# Tuning a minibinder against an HxlR family regulator

The target, a bacterial HxlR family transcriptional regulator: MEKDQQYCPIARTAIIIGSRWTAQIVRELIDHGPRRFQDFADAIEGIGPTTLSSRLKMLEEAGIVERHFYDEHPPRAHYVLTEKGHRMKDIIGAMRNWGNLYR

The starting design, a 79-residue minibinder: MTPIDEFRELLAPGDPTFSPAFEEIANAKTPDEVWAAANKLAKKIKSDPNATALQVERLDSLAYFVDYRFEKIDDAQAQ

Predicted structure:
């Protein structure tokens, strides 16, 4: 019988996606592909720039998001989902379906 | 409160190396100026044998402030 909370798959997932705004950040990347910093700030009402910075850093450290250069003069970056990050698509879809049912 | 003030508290809390570089990035008027200031700081920290773990972590976080600055300069130029 499984128990211990540190081995709970839902608890491990919630550490990543359970902070405020994090699901919306992942949603933006699933729905739109590569996004620049301001694209998140424009799309997610109420998120401040330092909170967005902290969430992107956490997602990058977790291997969900990567920061990629798309320009060379000067080097400019946008954010993309990793293979691991794309596997969250079903989670985001389930959240969207639940939210649509209980408006 | 301004986003610049929030980033200042995060990145430049009285550090004699980071505070001047932060202000240079914050006051830059072109993307080239932002990159030059950030790259100068990065090179200084990466070549410093006495660099602290905190300085290295702040350098990582600086990248997001640079991304923010690029976008604000673009917005201002697009009018």
């Amino acid at each position: 019988m499984e128990k211990d909370q540190q081995y709970c798959p839902i608890a491990r997932t919630a550490i990543i996606i359970g902070s405020r705004w994090t699901a919306q950040i992942v949603r933006e990347l699933i729905d739109h592909g590569p996004r620049r910093f301001q694209d998140f700030a424009d799309a997610i009402e109420g998120i401040g720039p330092t909170t967005l910075s902290s969430r992107l850093k956490m997602l990058e450290e977790a291997g969900i998001v990567e920061r990629h250069f798309y320009d060379e003069h000067p080097p400019r970056a946008h954010y993309v989902l990793t293979e691991k990050g794309h596997r969250m698509k079903d989670i985001i879809g389930a959240m969207r379906n639940w939210g649509n049912l209980y408006r | 409160m301004t986003p610049i003030d929030e980033f200042r508290e995060l990145l430049a809390p009285g550090d004699p190396t980071f505070s001047p570089a932060f202000e240079e990035i914050a006051n830059a008027k072109t993307p080239d100026e932002v990159w030059a200031a950030a790259n100068k700081l990065a090179k200084k920290i990466k070549s410093d044998p006495n660099a602290t773990a905190l300085q290295v972590e702040r350098l990582d976080s600086l990248a997001y402030f640079v991304d923010y600055r690029f976008e604000k300069i673009d917005d201002a130029q697009a009018q």

The target site has a nonpolar patch around Phe37 and Pro49, a loop carrying Pro74 and Pro75, and charged residues including Arg36, Lys57, Glu60, Arg67 and Arg76. The binder meets it mainly with helix 4, helped by helices 1 and 3. All structures and effects on binding here are computed, not measured. Each mutant is built on, and compared with, the best design so far.

## 1. Glu6Phe and Tyr64Met

After these swaps, how well does the binder bind?

Prediction: Probably less well. The binder's Glu6 hydrogen-bonds to target Thr50, while its Tyr64 lies against target Ser53, Leu56, Lys57 and Tyr79 and hydrogen-bonds to Glu60. Both replacements lack those polar groups, a possible cause, though the mutant's pose is uncertain.

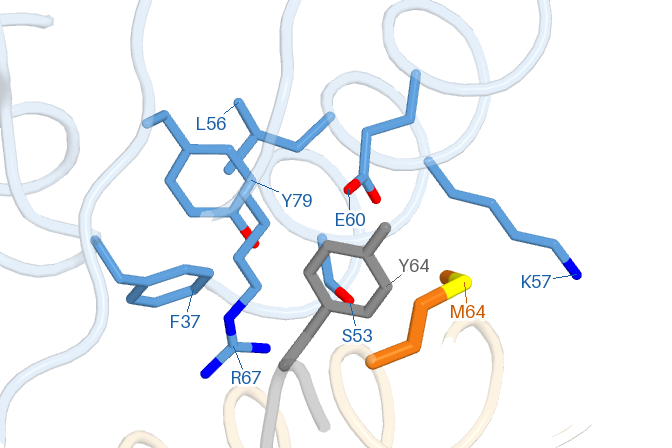
Tyr64Met near target Lys57, Glu60 and Tyr79, with the old side chain gray, the new orange and target residues blue. Here and below, any dashes link polar atoms that lie close in one sampled model; the discussion ignores those that don't recur across predictions.

## 2. Asp67Thr and Lys72Leu

Is this pair harmful or helpful?

Prediction: Neither, apparently. The binder's Asp67 forms a salt bridge with target Arg67, and its Lys72 grazes target Gln38. Threonine cannot keep that bridge, and without a reliable pose the tolerance goes unexplained.

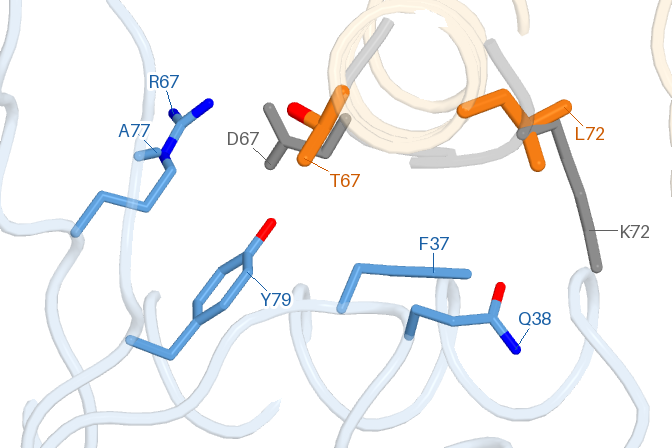
Asp67Thr and Lys72Leu near target Gln38, Arg67 and Tyr79.

## 3. Tyr68Phe and Glu71Asn

Do these swaps leave the target bound more firmly?

Prediction: Yes, far more firmly, and both are kept. On helix 4, Phe68 retains contact with target Phe37 but leaves Pro49. Asn71 trades a salt bridge with target Arg36 for hydrogen bonds to the backbone of Phe37 and Gln38. A short amide may suit that backbone, though either swap could contribute.

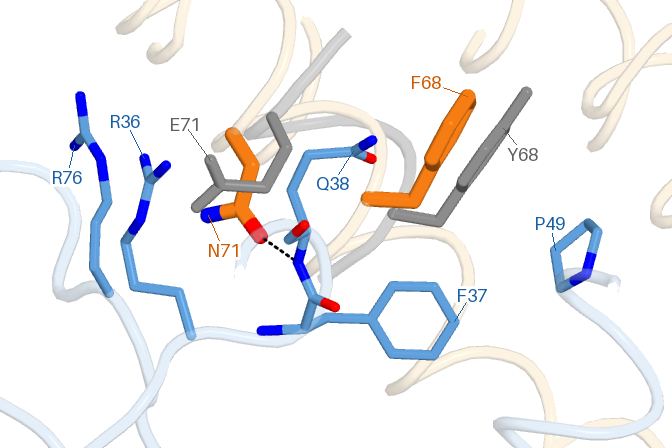
Tyr68Phe and Glu71Asn beside target Arg36, Phe37 and Gln38.

## 4. Pro31Ile and Phe70Trp

Does this mutant bind more tightly or more loosely?

Prediction: Much more loosely. The binder's Pro31, on helix 3, and Phe70, on helix 4, both rest against target Pro74 and Arg76. Larger replacements may crowd that loop, but no dependable pose shows it.

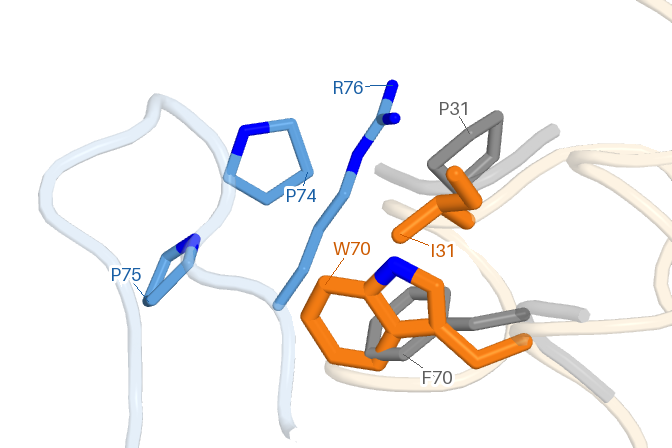
Pro31Ile and Phe70Trp beside target Pro74, Pro75 and Arg76.

## 5. Leu10Tyr and Pro31Leu

Would these swaps hurt the binder's grip?

Prediction: Yes, badly. Like their predecessors, Tyr10 touches target Thr50 and Leu31 touches target Pro74 and Arg76. The damage may be indirect: the binder's Tyr64 loses a hydrogen bond to the target's Lys57 backbone, and its Asp67 leaves target Phe37.

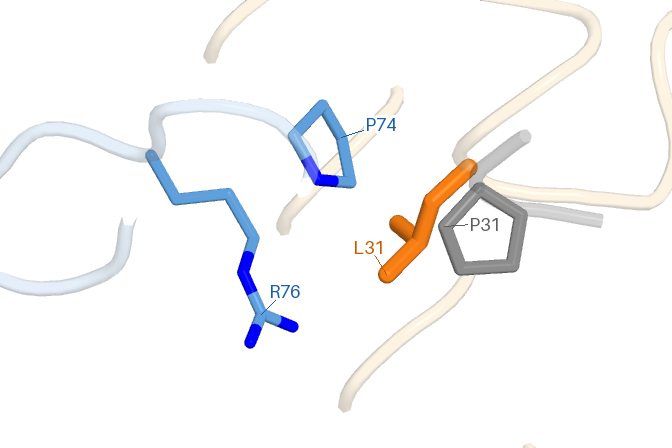
Pro31Leu beside target Pro74 and Arg76.

## 6. Pro3Tyr and Asn71Gln

How well does the binder bind with this pair?

Prediction: Probably far less well. Where Pro3 skimmed target Pro49, Tyr3 meets Ala41, Gly48 and Pro49. The binder's Gln71 keeps asparagine's backbone bonds and adds a hydrogen bond to target Asp39. Although binder Asp67 leaves target Phe37, the contacts hardly explain the drop.

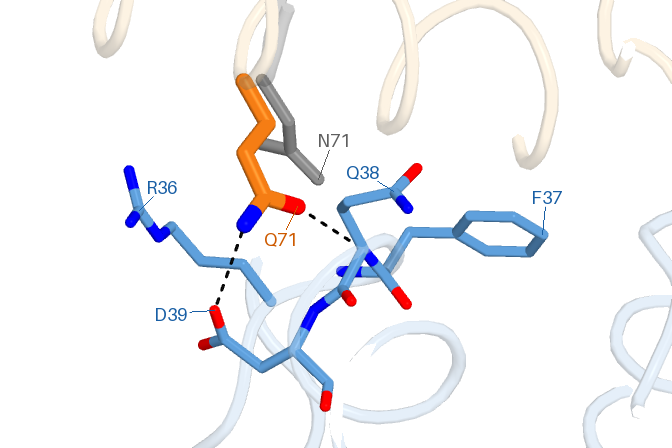
Asn71Gln beside target Phe37, Gln38 and Asp39.

## 7. Ala63Lys and Gln77Ala

Do these swaps help or harm?

Prediction: They apparently help, and both carry forward. The binder's Ala63 scarcely reached target Arg67, whereas Lys63 lies along it and forms a salt bridge with target Glu60. That charge pairing is a plausible but unisolated cause, since binder position 77 has no steady contact either way.

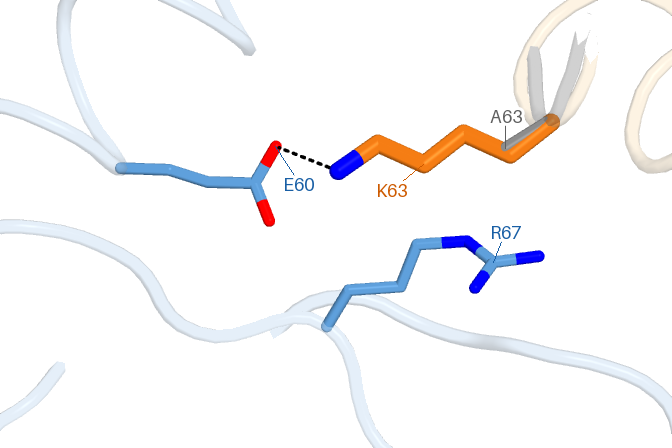
Ala63Lys beside target Glu60 and Arg67.

## 8. Lys63Glu and Phe68Glu

Is the target held more firmly after these swaps?

Prediction: No, far less firmly. The pose is uncertain, but chemistry suggests two problems: the binder's Glu63 could repel target Glu60, lysine's former partner, and its Glu68 puts charge where a ring met target Phe37.

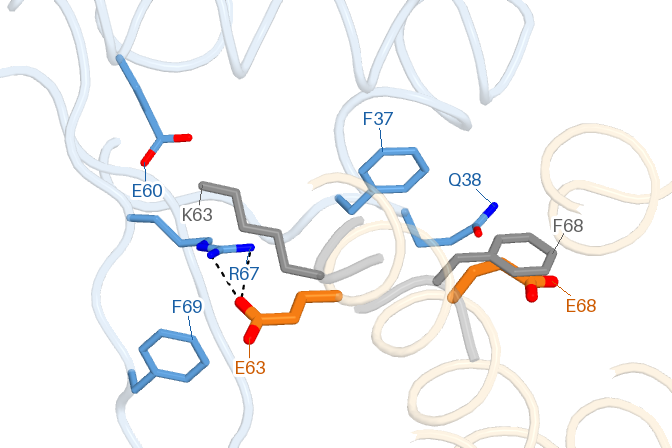
Lys63Glu and Phe68Glu near target Phe37, Glu60 and Arg67.

## 9. Glu57Gln and Phe70Trp

Is binding tighter or looser with this pair?

Prediction: Much looser. Binder position 57 only brushes target Lys57 before and after. The binder's Trp70 keeps target Arg76 but shifts from Pro74 to Pro75. Both mutants with tryptophan here fare badly, hinting that this loop dislikes extra bulk.

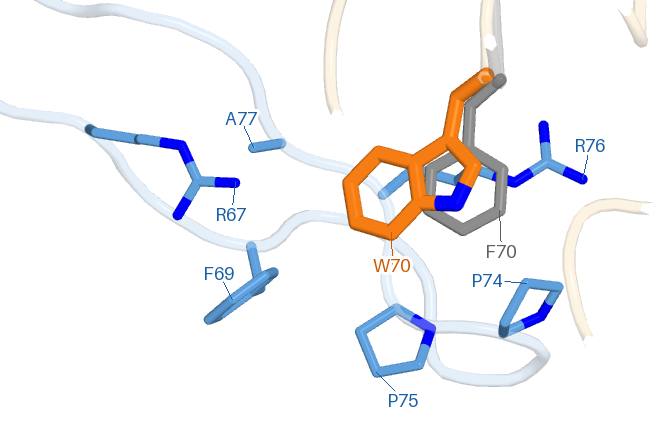
Phe70Trp beside target Pro74, Pro75 and Arg76.

## 10. Glu6Tyr and Lys72Ser

Would this pair weaken the grip?

Prediction: Yes, greatly. The binder's Glu6 touched target Pro49, and Tyr6 also reaches target Phe37, Ala41 and Gly48, while binder Ser72 loses lysine's contact with target Gln38. The pose shifts, pulling binder Phe7 off target Pro49, so the new ring may displace useful contacts.

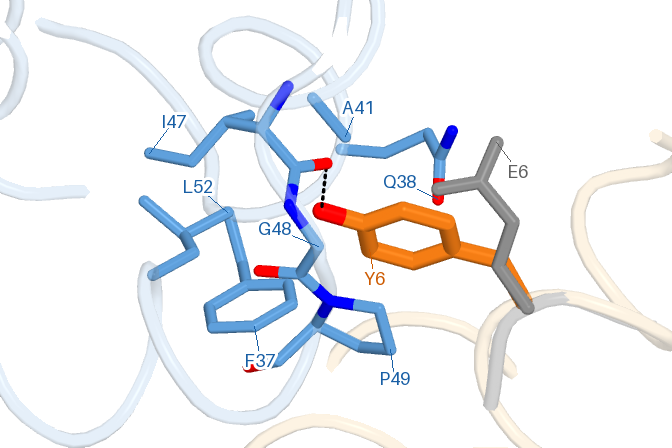
Glu6Tyr near target Phe37, Ala41 and Pro49, with the old binder laid onto the new pose.

## 11. Leu62Met and Phe70Val

After these swaps, how does binding fare?

Prediction: Probably better, and both stay. Binder position 62 has no steady target contact either way, and Val70 gives up target Pro74 and merely grazes Arg76. On helix 3, however, Asp32 gains target Pro74, while Trp35 gains target Phe69 and a hydrogen bond to the Pro75 backbone. A smaller residue may let that helix settle in, though Met62 could also matter.

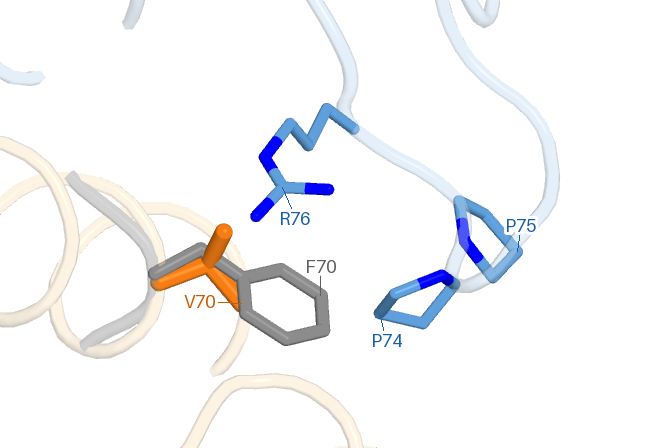
Phe70Val beside target Pro74, Pro75 and Arg76.

## 12. Asp67Lys and Asp74Val

Is this combination helpful or harmful?

Prediction: Very harmful, apparently. The binder's Asp67 and Asp74 pair with target Arg67 and Arg76, respectively. Removing both acids and adding a positive charge plausibly spoils that match, although the mutant cannot be placed reliably.

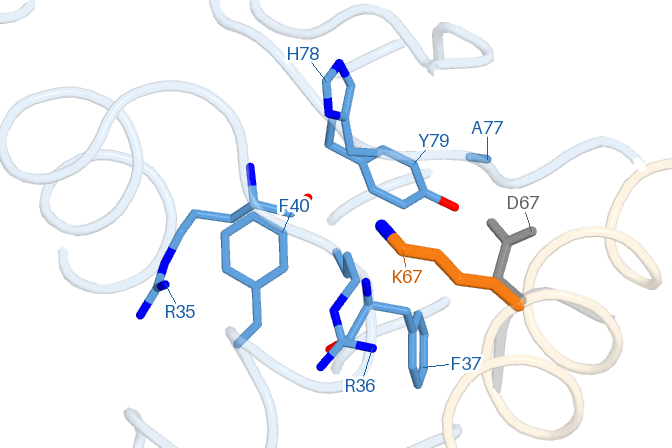
Asp67Lys near target Phe37 and Tyr79, with the mutant laid onto the earlier design's pose.

## 13. Lys63Ala and Asp74Val

Does this mutant hold the target more firmly?

Prediction: No, much less firmly. The binder's Ala63 cannot bridge to target Glu60, and its Val74 touches target Arg76 without pairing charges. Binder Asp75 picks up that arginine, seemingly too little compensation for the lost salt bridges.

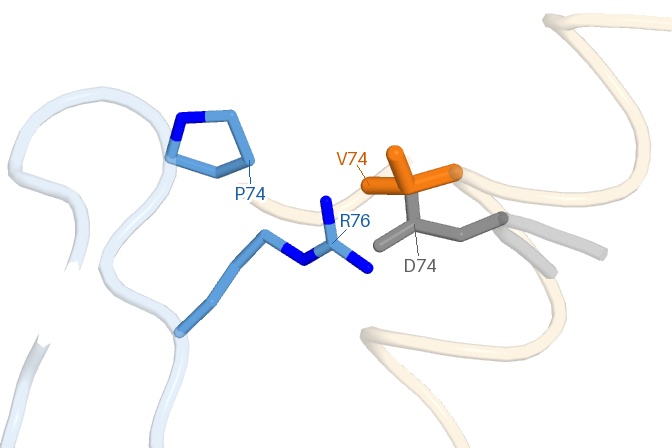
Asp74Val beside target Pro74 and Arg76.

## 14. Phe7Val and Asp60Glu

Do these swaps tighten or loosen binding?

Prediction: They loosen it. On helix 1, Val7 keeps target Pro49 but exchanges Phe37 for Thr50. The binder's new Glu60 loses aspartate's salt bridge to target Lys57 despite having the same charge. Either loss could be responsible.

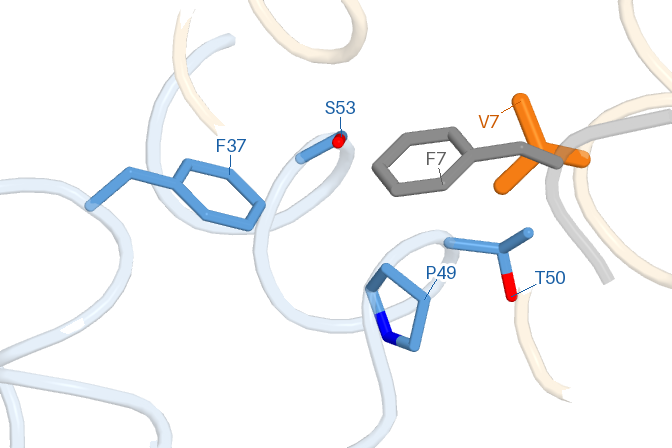
Phe7Val near target Phe37, Pro49 and Thr50.

## 15. Glu6Val and Asn71Trp

Would the grip suffer with these swaps?

Prediction: Yes, severely. Binder position 6 moves from target Pro49 to Thr50. The binder's Trp71 leans on target Phe37, Gln38 and Ala41 but lacks asparagine's backbone hydrogen bonds, which added surface may not replace.

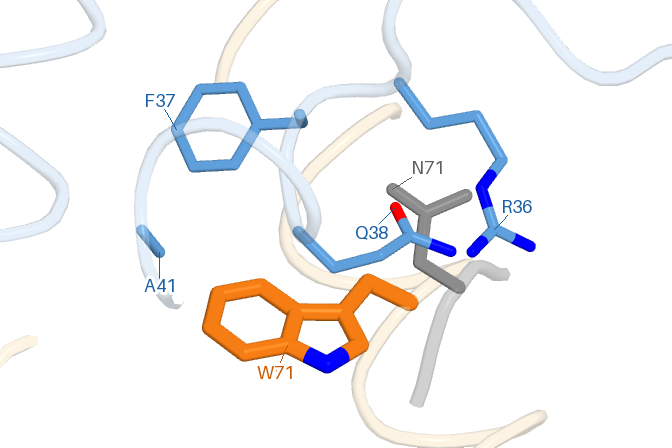
Asn71Trp beside target Phe37, Gln38 and Ala41.

## 16. Leu10Phe and Phe68Tyr

How well does this mutant bind?

Prediction: Probably about as well as before, and neither swap is kept. Binder positions 10 and 68 still touch target Thr50 and Phe37, respectively. Tyrosine's tolerated return suggests Glu71Asn mattered more in mutant 3, unless Phe10 masks a cost.

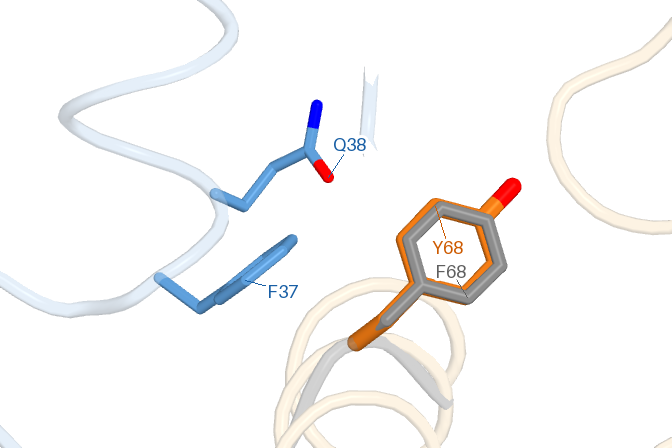
Phe68Tyr beside target Phe37 and Gln38.

## 17. Asn71Trp and Asp74Gln

Does this pair harm or help?

Prediction: It apparently does great harm. The binder's Trp71 again forfeits the bonds to the target's Phe37 and Gln38 backbone, and its neutral Gln74 loses the salt bridge to target Arg76. This end of helix 4 probably depends on such polar anchors.

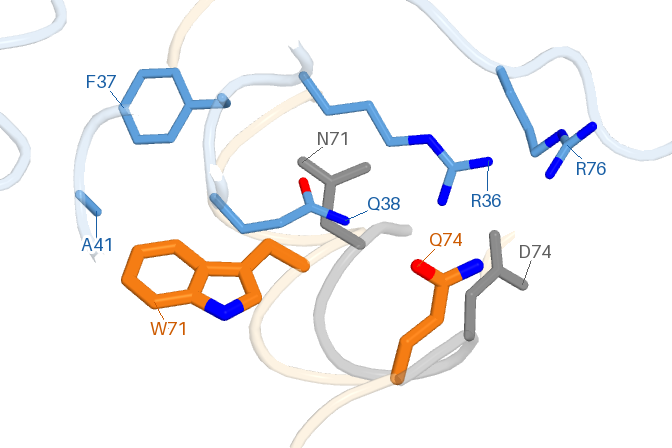
Asn71Trp and Asp74Gln near target Phe37, Gln38 and Arg76.

## 18. Lys72Gln and Asp74Trp

Is the hold firmer with these swaps?

Prediction: No, far weaker. The binder's Gln72 lets go of target Gln38, and its Trp74 lies against target Arg76 in place of a salt bridge. A ring may be a poor substitute for charge here, though binder Asn71 also loses its bond to target Phe37.

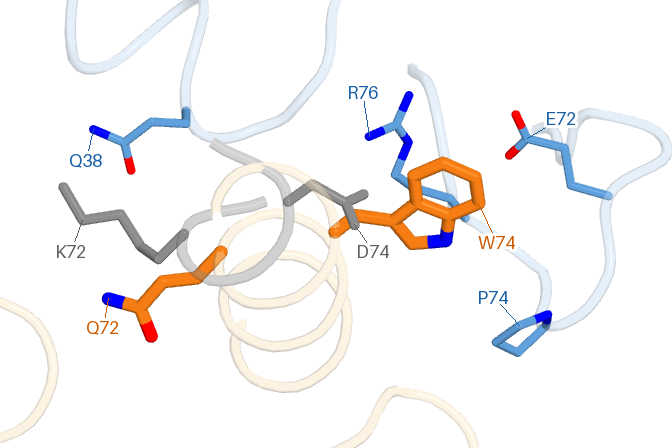
Lys72Gln and Asp74Trp near target Gln38 and Arg76.

## 19. Asn71Glu and Asp74Ser

Is the target bound more tightly or more loosely here?

Prediction: Far more loosely. The binder's Glu71 keeps the backbone bonds to target Phe37 and Gln38, but its Ser74 only skims target Arg76. The missing salt bridge and the longer side chain at 71 are both suspects.

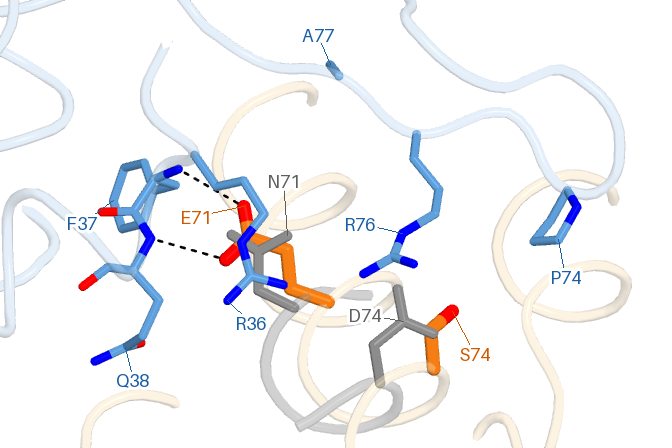
Asn71Glu and Asp74Ser near target Phe37, Gln38 and Arg76.

## What this target wants

The best design overall: MTPIDEFRELLAPGDPTFSPAFEEIANAKTPDEVWAAANKLAKKIKSDPNATALQVERLDSMKYFVDFRVNKIDDAAAQ

It carries Leu62Met, Ala63Lys, Tyr68Phe, Phe70Val, Glu71Asn and Gln77Ala, and is predicted to bind far better than the start, with a confidently modelled interface.

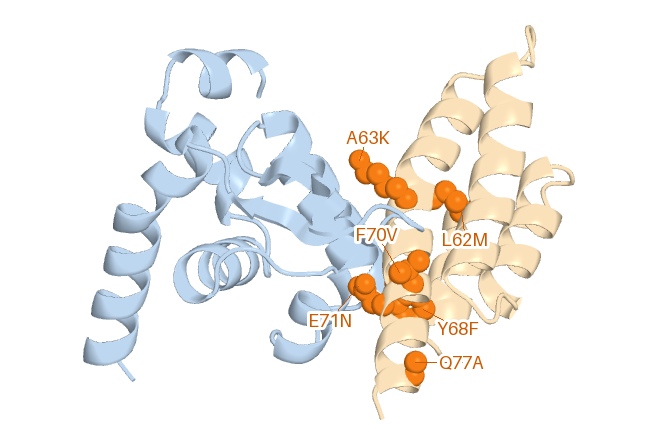
The final complex, with the target pale blue, the binder pale orange and side chains that differ from the start as orange spheres.

Because the swaps come in pairs, lessons about single positions are inferences. The predictions favor aromatic residues at binder positions 7, 64 and 68 around target Phe37, with Tyr64 also hydrogen-bonding to target Glu60. At binder position 71 they favor asparagine against the target backbone. Mutants with glutamine or glutamate there fare worse even when they make the same bonds.

They also favor matched charges: binder Asp60, Lys63, Asp67 and Asp74 opposite target Lys57, Glu60, Arg67 and Arg76, respectively. Every mutant lacking Asp74 fares far worse, whereas threonine at 67 appears tolerated in the starting design. Against the target's proline loop, the preferred binder residues are Pro31 and Trp35, with a compact valine at 70.

The predictions argue against tryptophan at binder positions 70 and 71, larger residues at 31, and reversed charges at 63 or 67. Extra contacts alone, such as those from tyrosine at 3 or 6, are no sign of better predicted binding.